The target is a DUF4351 domain-containing protein from Thermosynechococcus: AREEGLQQGLQQGLQQGLQQGLQQGLQEGEVLVVLRLLRRRFGSVPRELEECIRHLSPNQIEALAEALLDFTDLEEVFAWLNRSA

The starting binder is a nanobody: QVQLVESGGGLVQPGGSLRLSCAASGFTGYIAFIGWYRQAPGKQRELVARFLMNVAIEYADSVKGRFTISGDNAKNTVYLQMNSLKPEDTAVYYCNAAAVTRSRLYEVEEYWGQGTQVTVSS

Folding the sequences together gives this model.
């Protein structure tokens, strides 16, 4: 009974930590893919622009990923990030 | 020629309010960051509040709930409303911007105003 309660507590803690790590990893992966696409298309991405992109919500980063397919220069990324809500 | 011009500083009693303004001019591209830093005597310059384009606003923990940054990046004017002022808010407040020029859209340049003194004392 004591060993079973300790095992359940350890398993629950591991599951919570793994799930939080997976969510963070998925969001970080989305940002890294978008940044890689931008660098491939435009050559480089200023650190300040990268910082702004890292503040985007998951829905916003996915919307940017779709929009960048239509961009022809880096200026359009700045314009996209400056649009109102 | 890029200019950042602060105004609105002064002497105020504890619990009082001040509103700082920063007029930005001469930018030929996009402003990535714009906001306020402050430096108290003998201390390092620290972030107070800044816009990250139209994506986010960052505040120092020490001013959250008391200070509000506002403005319009398209108008290139930024305001800092400072309420419930404390003696520890005494500092020179600097407008700061990080921006790209149209000739080098991937190279960010940093600009500073001359600063405006805020003094909170009885």
């Amino acid at each position: 009974a004591r060993e079973e309660g300790l095992q359940q507590g350890l398993q629950q803690g591991l599951q919570q930590g793994l799930q939080q790590g997976l969510q963070q990893g998925l969001q970080e992966g989305e940002v890294l893919v978008v940044l890689r696409l931008l660098r491939r298309r435009f050559g480089s991405v200023p650190r300040e622009l990268e910082e702004c992109i890292r503040h985007l919500s998951p829905n916003q980063i996915e919307a940017l990923a779709e929009a960048l397919l239509d961009f022809t220069d880096l200026e359009e990324v700045f314009a996209w990030l400056n649009r109102s809500a | 020629q890029v200019q950042l011009v602060e105004s609105g500083g002064g002497l105020v009693q504890p619990g009082g309010s001040l509103r700082l303004s920063c007029a930005a001019s001469g930018f030929t591209g996009y402003i990535a960051f714009i906001g306020w830093y402050r430096q108290a005597p003998g201390k390092q310059r620290e972030l107070v509040a800044r816009f990250l384009m139209n994506v986010a606003i960052e505040y120092a923990d020490s001013v959250k709930g008391r200070f509000t940054i506002s403005g319009d990046n398209a108008k290139n004017t930024v305001y800092l409303q400072m309420n419930s002022l404390k003696p520890e808010d005494t500092a020179v407040y600097y407008c700061n911007a990080a921006a790209v020029t149209r000739s080098r859209l991937y190279e960010v340049e940093e600009y500073w105003g001359q600063g405006t003194q805020v003094t909170v004392s009885s």

The site is mostly helical, with target E48, E51, C52 and H55 along one stretch, L74, E75, F78, L81 and N82 along another, and a loop at S44 to P46. Numbering is sequential along each chain and follows no antibody scheme. Structures and outcomes alike come from a prediction model and its assessment of the interface, with nothing measured in a lab.

## Candidate 1: positions 98, 99 and 104

CDR3 takes A98->K, A99->S and R104->N. A98 only grazes target E48, and the other two have no lasting contact. The calculation strongly favors the set, which becomes the working design. K98 still just brushes E48, while S99 and N104 stay free. Binder F33 gains packing against target C52, and binder M53 against target L49, so the benefit may be indirect.

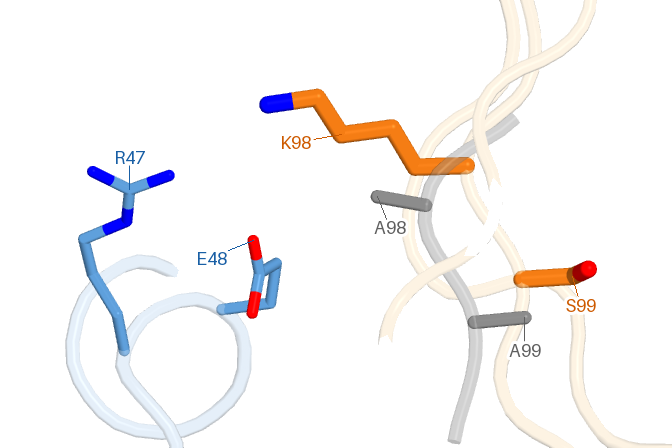
A98->K and A99->S near target R47 and E48, with old side chains gray, new ones orange and target residues blue. Only one of the repeated predictions is pictured each time, with dashes for its possible hydrogen bonds; the text goes by what most predictions agree on, which may be fewer bonds.

## Candidate 2: position 109

E109->D shortens a CDR3 acid that has no regular partner on the target. It is favored by the calculation and carried forward. D109 has no partner either. Binder V55 gains contact with target C52, while binder N54 and Y106 lose contacts with target L81 and P46, respectively. These shifts do not explain the gain.

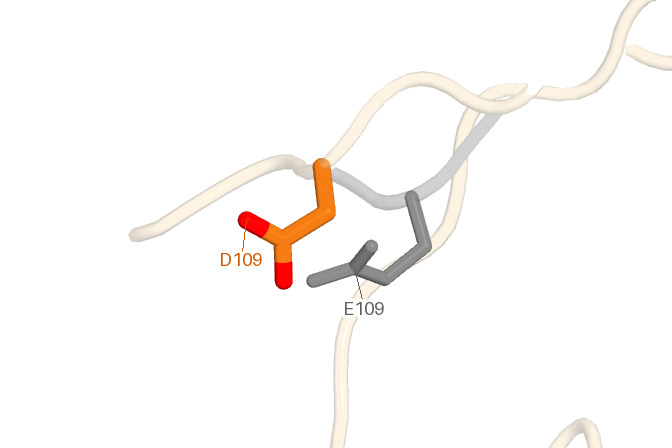
E109->D, with no target residue close enough to draw.

## Candidate 3: positions 50 and 106

R50->Q replaces a CDR2 arginine salt-bridged to target E51. Y106->L replaces a CDR3 tyrosine that hydrogen-bonds to the backbone of target F42 and lies against S44 and L74. The pair is strongly disfavored, and the model cannot place the binder reliably. Losing either the charge or the phenol ring could be responsible.

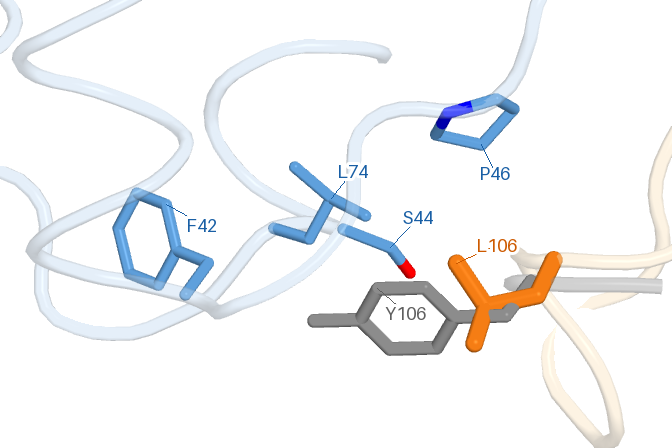
Y106->L with target F42, S44, P46 and L74.

## Candidate 4: positions 33 and 106

F33->Y adds a hydroxyl to the CDR1 ring covering target E48, E51 and C52, and Y106->S removes the ring beside target F42, S44 and L74. The calculation disfavors this by a wide margin. Y33 loses C52, S106 merely skims target S44 and P46, and binder R50 loses its salt bridge. Serine is probably too short to replace tyrosine, though this pair cannot separate the causes.

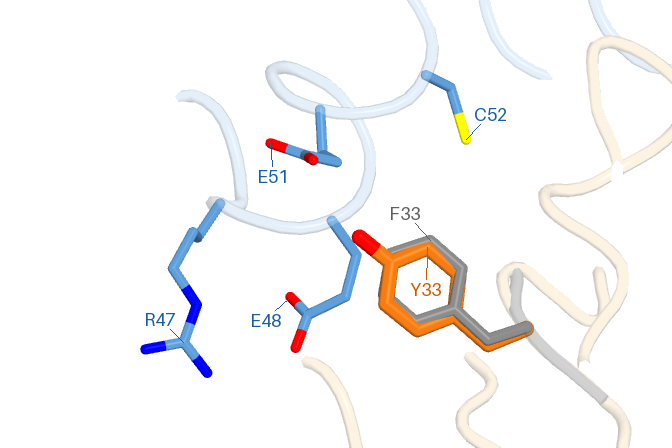
F33->Y with target R47, E48, E51 and C52.

## Candidate 5: positions 30, 53 and 58

Here Y30->W in CDR1 joins M53->E and E58->Y in CDR2. Y30 hydrogen-bonds to target E75 and leans on F78; M53 nestles among target L49, C52, F78, L81 and N82; E58 hydrogen-bonds to target H55. The combination is heavily disfavored, with no dependable binding geometry. Putting a charge in methionine's largely hydrophobic pocket is one plausible cost.

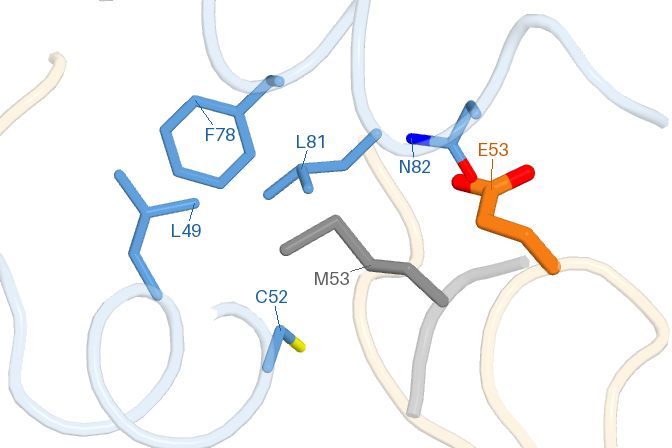
M53->E laid onto the earlier design's pose, with target L49, C52, F78, L81 and N82.

## Candidate 6: positions 30, 100 and 106

Y30->V and Y106->Q replace the tyrosines bonded to target E75 and F42, while V100->L enlarges a CDR3 residue resting on target F78. The calculation strongly disfavors the result. L100 keeps F78, but V30 only brushes target N82, and Q106 is left with a hydrogen bond to target S44. Lost aromatic packing seems a likely cause.

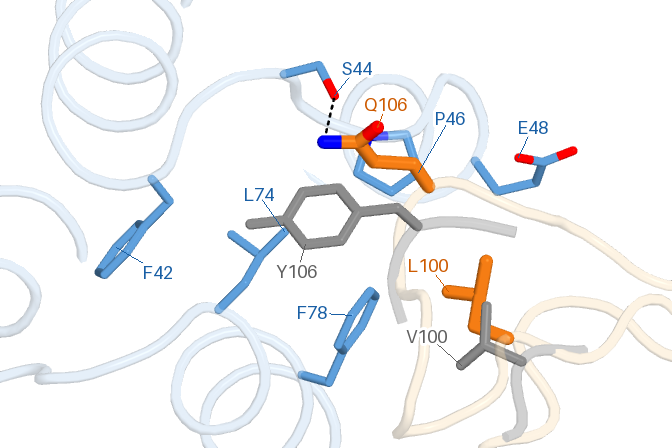
Y106->Q and V100->L with target F42, S44, L74 and F78.

## Candidate 7: position 52

L52->Y puts a ring where a CDR2 leucine meets target E51, C52 and H55. This is disfavored by the calculation. Y52 keeps those neighbors and even hydrogen-bonds to H55, and some contacts form elsewhere. However, binder F33 and V55 both lose target C52, and V55 also loses target H55. The bulkier residue may displace its neighbors.

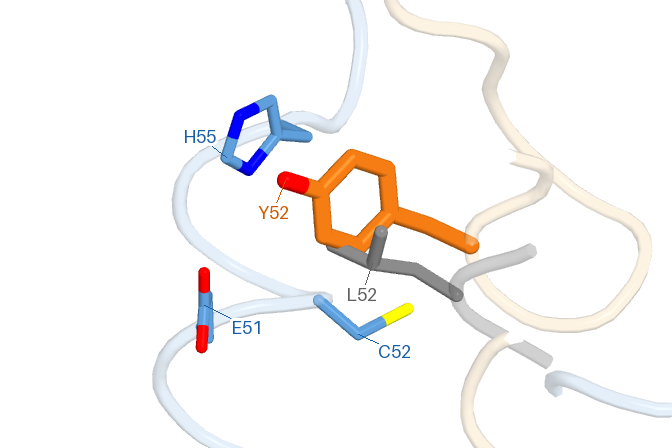
L52->Y with target E51, C52 and H55.

## Candidate 8: positions 32 and 110

A32->L extends a CDR1 alanine that scarcely reaches target E48 and C52, and E110->D shortens a CDR3 acid with no stable contact. Strongly favored by the calculation, both enter the working design. L32 packs against target E48, L49 and F78, while D110 remains free. Binder Y106 gains target V45 and binder V108 gains target P46, although the salt bridges from binder R50 and K98 disappear. Leucine probably fills spare hydrophobic space, but its effect is not isolated.

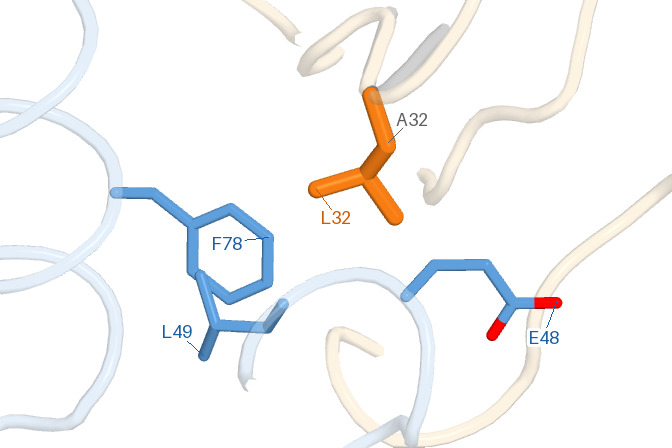
A32->L with target E48, L49 and F78.

## Candidate 9: position 33

F33->Y now comes alone, at the ring over target E48, E51 and C52. The calculation is essentially indifferent, and phenylalanine stays. Y33 retains only E48, so this position seems to have some latitude. That points toward Y106->S as the trouble in candidate 4, though the background has since changed.

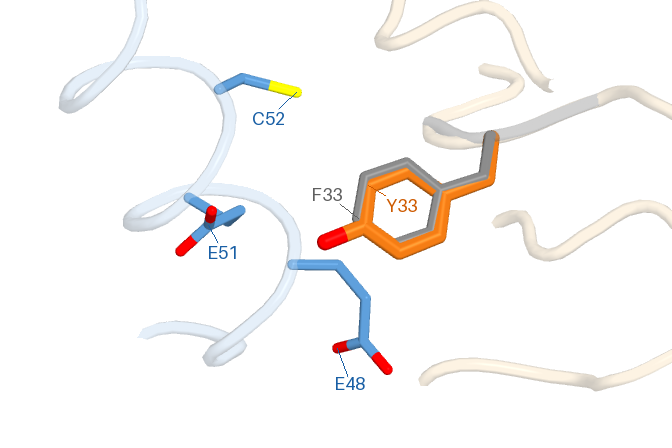
F33->Y with target E48, E51 and C52.

## Candidate 10: positions 52 and 106

L52->S trims the leucine on target E51, C52 and H55, while Y106->W enlarges the ring at target F42, S44, V45 and L74. The calculation disfavors the pair. S52 hardly reaches the helix. W106 keeps L74, but its hydrogen bond moves from the backbone of F42 to that of S44. Reduced packing at either position could account for this.

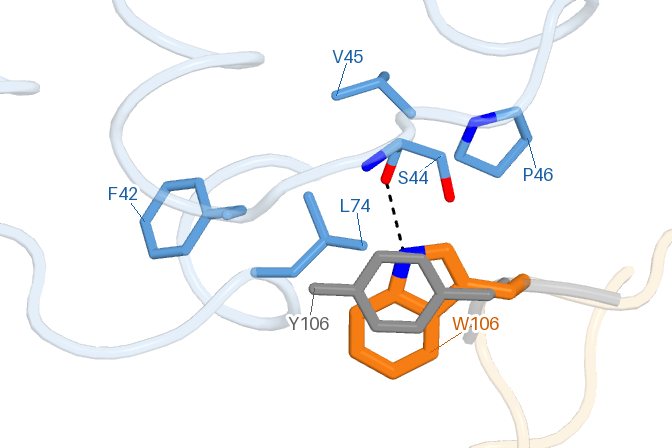
Y106->W with target F42, S44, V45, P46 and L74.

## Candidate 11: position 104

N104->R restores the starting residue at a CDR3 position without persistent target contact. It is neither favored nor disfavored, so N104 remains. Arginine finds no partner either, which suggests that the gain in candidate 1 comes from position 98, position 99 or both.

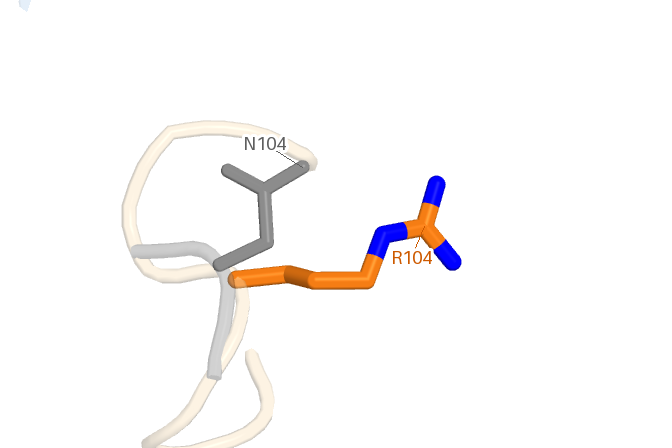
N104->R, with no target residue close enough to draw.

## Candidate 12: positions 30, 53 and 100

Y30->N, M53->Y and V100->I all alter residues touching target F78; Y30 also bonds to target E75, and M53 reaches target C52. Together they are strongly disfavored. All still touch F78, and N30 keeps the E75 hydrogen bond. Y53 bonds to target N82 but loses C52, while binder L32 loses target L49. Hydrogen bonds apparently do not make up for poorer packing here.

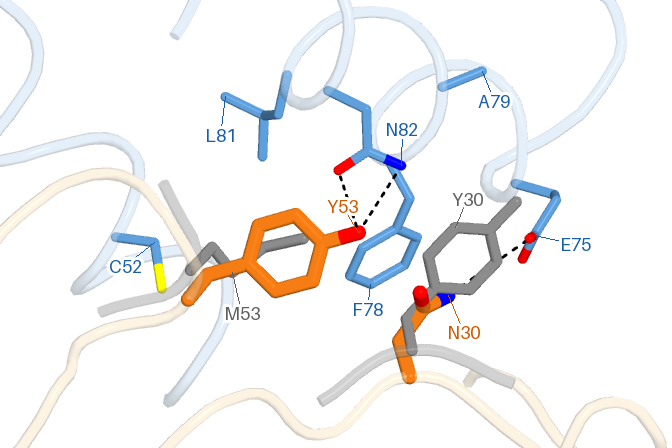
M53->Y and Y30->N with target C52, E75, F78, L81 and N82.

## Candidate 13: position 55

V55->T gives a hydroxyl to the CDR2 residue lying against target H55 and L56. The calculation shows no real preference, and valine is retained. T55 hydrogen-bonds to the backbone of target C52 and sits against L56 and L81. Its similar branched shape probably allows an even trade.

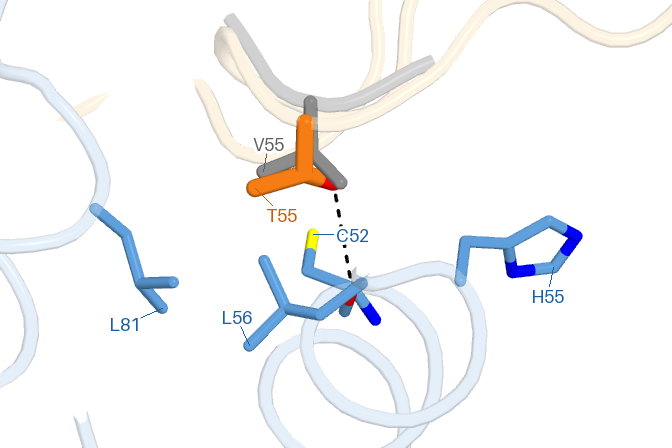
V55->T with target C52, H55, L56 and L81.

## Candidate 14: position 30

Y30->L changes only the tyrosine that bonds to target E75 and packs against E75, F78 and N82. The calculation strongly disfavors it. L30 keeps just F78, binder L32 loses target E48 and L49, and binder V100 loses target F78. The salt bridges from binder R50 and K98 return without rescuing it. Tyrosine seems both to grip the helix and to keep its neighbors seated.

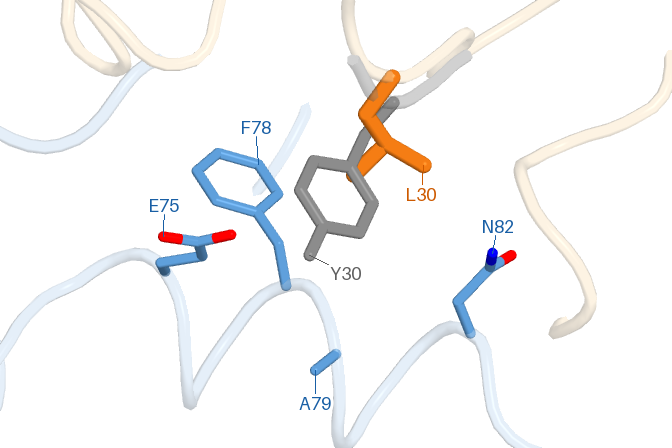
Y30->L with target E75, F78, A79 and N82.

## Candidate 15: positions 30 and 52

The same Y30->L is paired with L52->K, at the leucine over target E51, C52 and H55. Against the working design, this is heavily disfavored. K52 forms a salt bridge with target E51 and a hydrogen bond with H55, while binder E58 loses its own bond to that histidine. L30 again holds only target F78, and the missing tyrosine may be explanation enough.

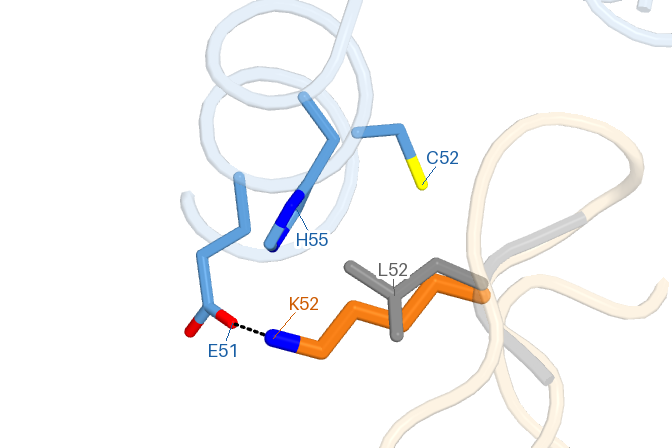
L52->K with target E51, C52 and H55.

## Candidate 16: positions 33, 56 and 58

F33->G removes the ring on target E48, E51 and C52, while A56->Q and E58->I change CDR2 residues touching target H55. The set is disfavored by the calculation. Q56 and I58 both lie against H55, but G33 has no lasting contact. The absent ring is a likely cost, as may be the lost hydrogen bond from E58.

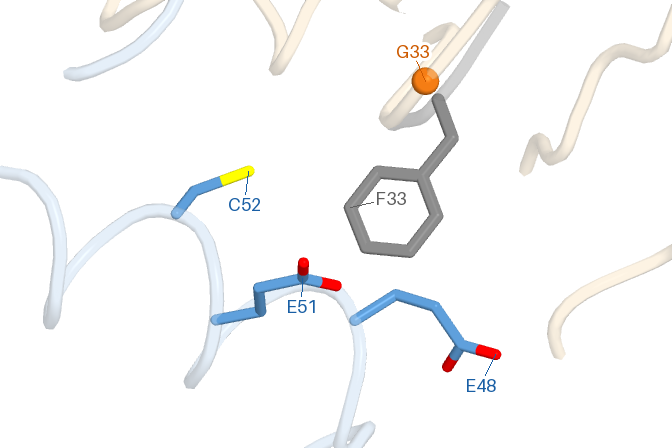
F33->G with target E48, E51 and C52.

## Candidate 17: positions 30, 52 and 106

Y30->R, L52->Y and Y106->H alter the contacts with target E75, C52 and F42, respectively. The calculation disfavors them strongly. R30 salt-bridges to E75, Y52 keeps leucine's partners, and H106 bonds to target S44 instead of F42. Complementary charge does not carry the set, and since L52->Y is disfavored alone in an earlier background, the cost may be shared.

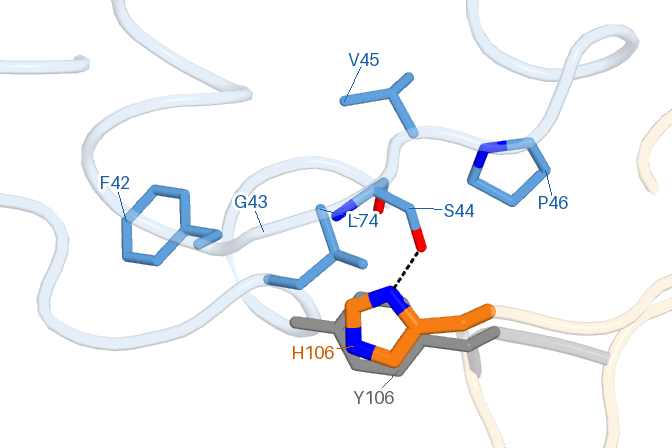
Y106->H with target F42, S44, V45 and L74.

## Candidate 18: position 54

N54->T replaces a CDR2 residue that touches target N82 and bonds to its backbone. The two come out about level in the calculation, and asparagine stays. T54 still touches N82 and bonds to target S84 and the backbone of L81, so this helix end appears to offer alternative polar partners.

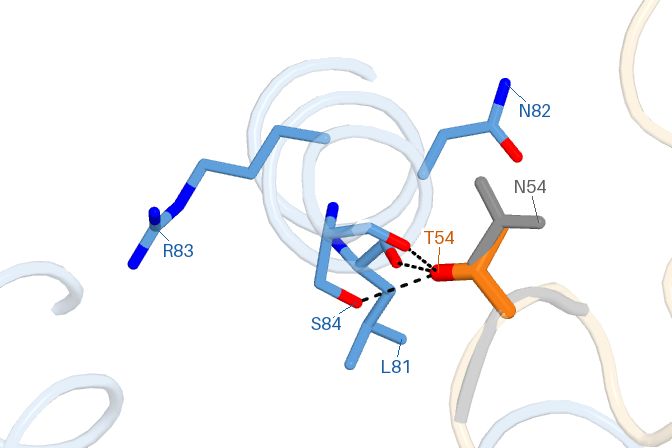
N54->T with target L81, N82, R83 and S84.

## Candidate 19: positions 33, 58 and 105

F33->W enlarges the ring on target E48, E51 and C52; E58->D shortens the acid bonded to target H55; L105->I reshapes a CDR3 contact with target L74, E75 and F78. The calculation disfavors this combination. I105 keeps its partners, but W33 and binder L52 lose target C52. D58 gives up the hydrogen bond while staying near the like charge of target E51. Any of these losses could contribute.

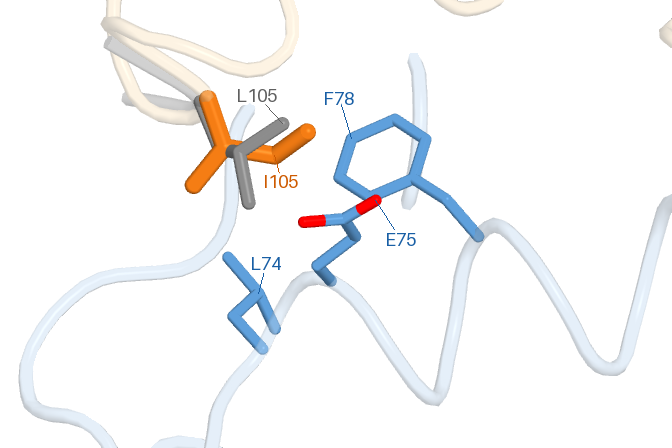
L105->I with target L74, E75 and F78.

## What the target wants

The best design is candidate 8, carrying A32->L, A98->K, A99->S, R104->N, E109->D and E110->D. It is strongly favored over the start, and its interface is confidently predicted.

Its sequence is: QVQLVESGGGLVQPGGSLRLSCAASGFTGYILFIGWYRQAPGKQRELVARFLMNVAIEYADSVKGRFTISGDNAKNTVYLQMNSLKPEDTAVYYCNAKSVTRSNLYEVDDYWGQGTQVTVSS

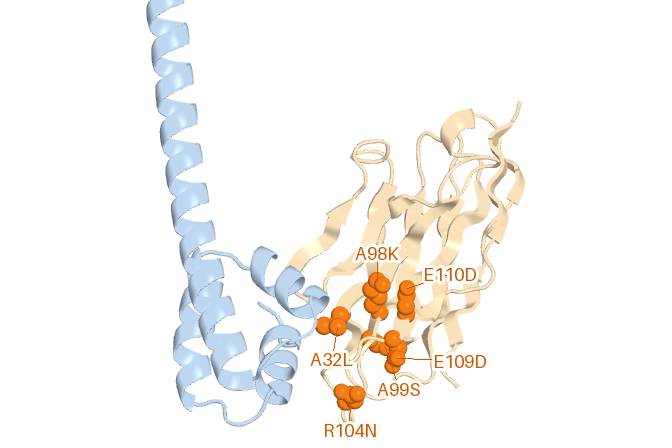
The whole final complex, with the target pale blue, the binder pale orange and side chains that differ from the start as orange spheres.

The predictions favor close hydrophobic packing over target L49, C52, F78 and L81, supplied by binder L32, L52, M53, V100 and L105, together with two binder tyrosines. Y30, bonding to target E75 while lying on F78, has the clearest support. Y106 reaches the backbone of target F42, and every replacement is disfavored, though always alongside other mutations. The predictions also favor keeping binder K98, S99, D109 and D110, although only D109 is tested alone and the contacts do not explain why.

On the binder, position 33 accepts phenylalanine or tyrosine, positions 54 and 55 accept threonine, and position 104 accepts asparagine or arginine. The changes to avoid are replacing either tyrosine, moving away from leucine at 52 and, less certainly, putting a charge or ring at 53 or glycine or tryptophan at 33. Added salt bridges and hydrogen bonds are not predicted to repay the loss of this central packing.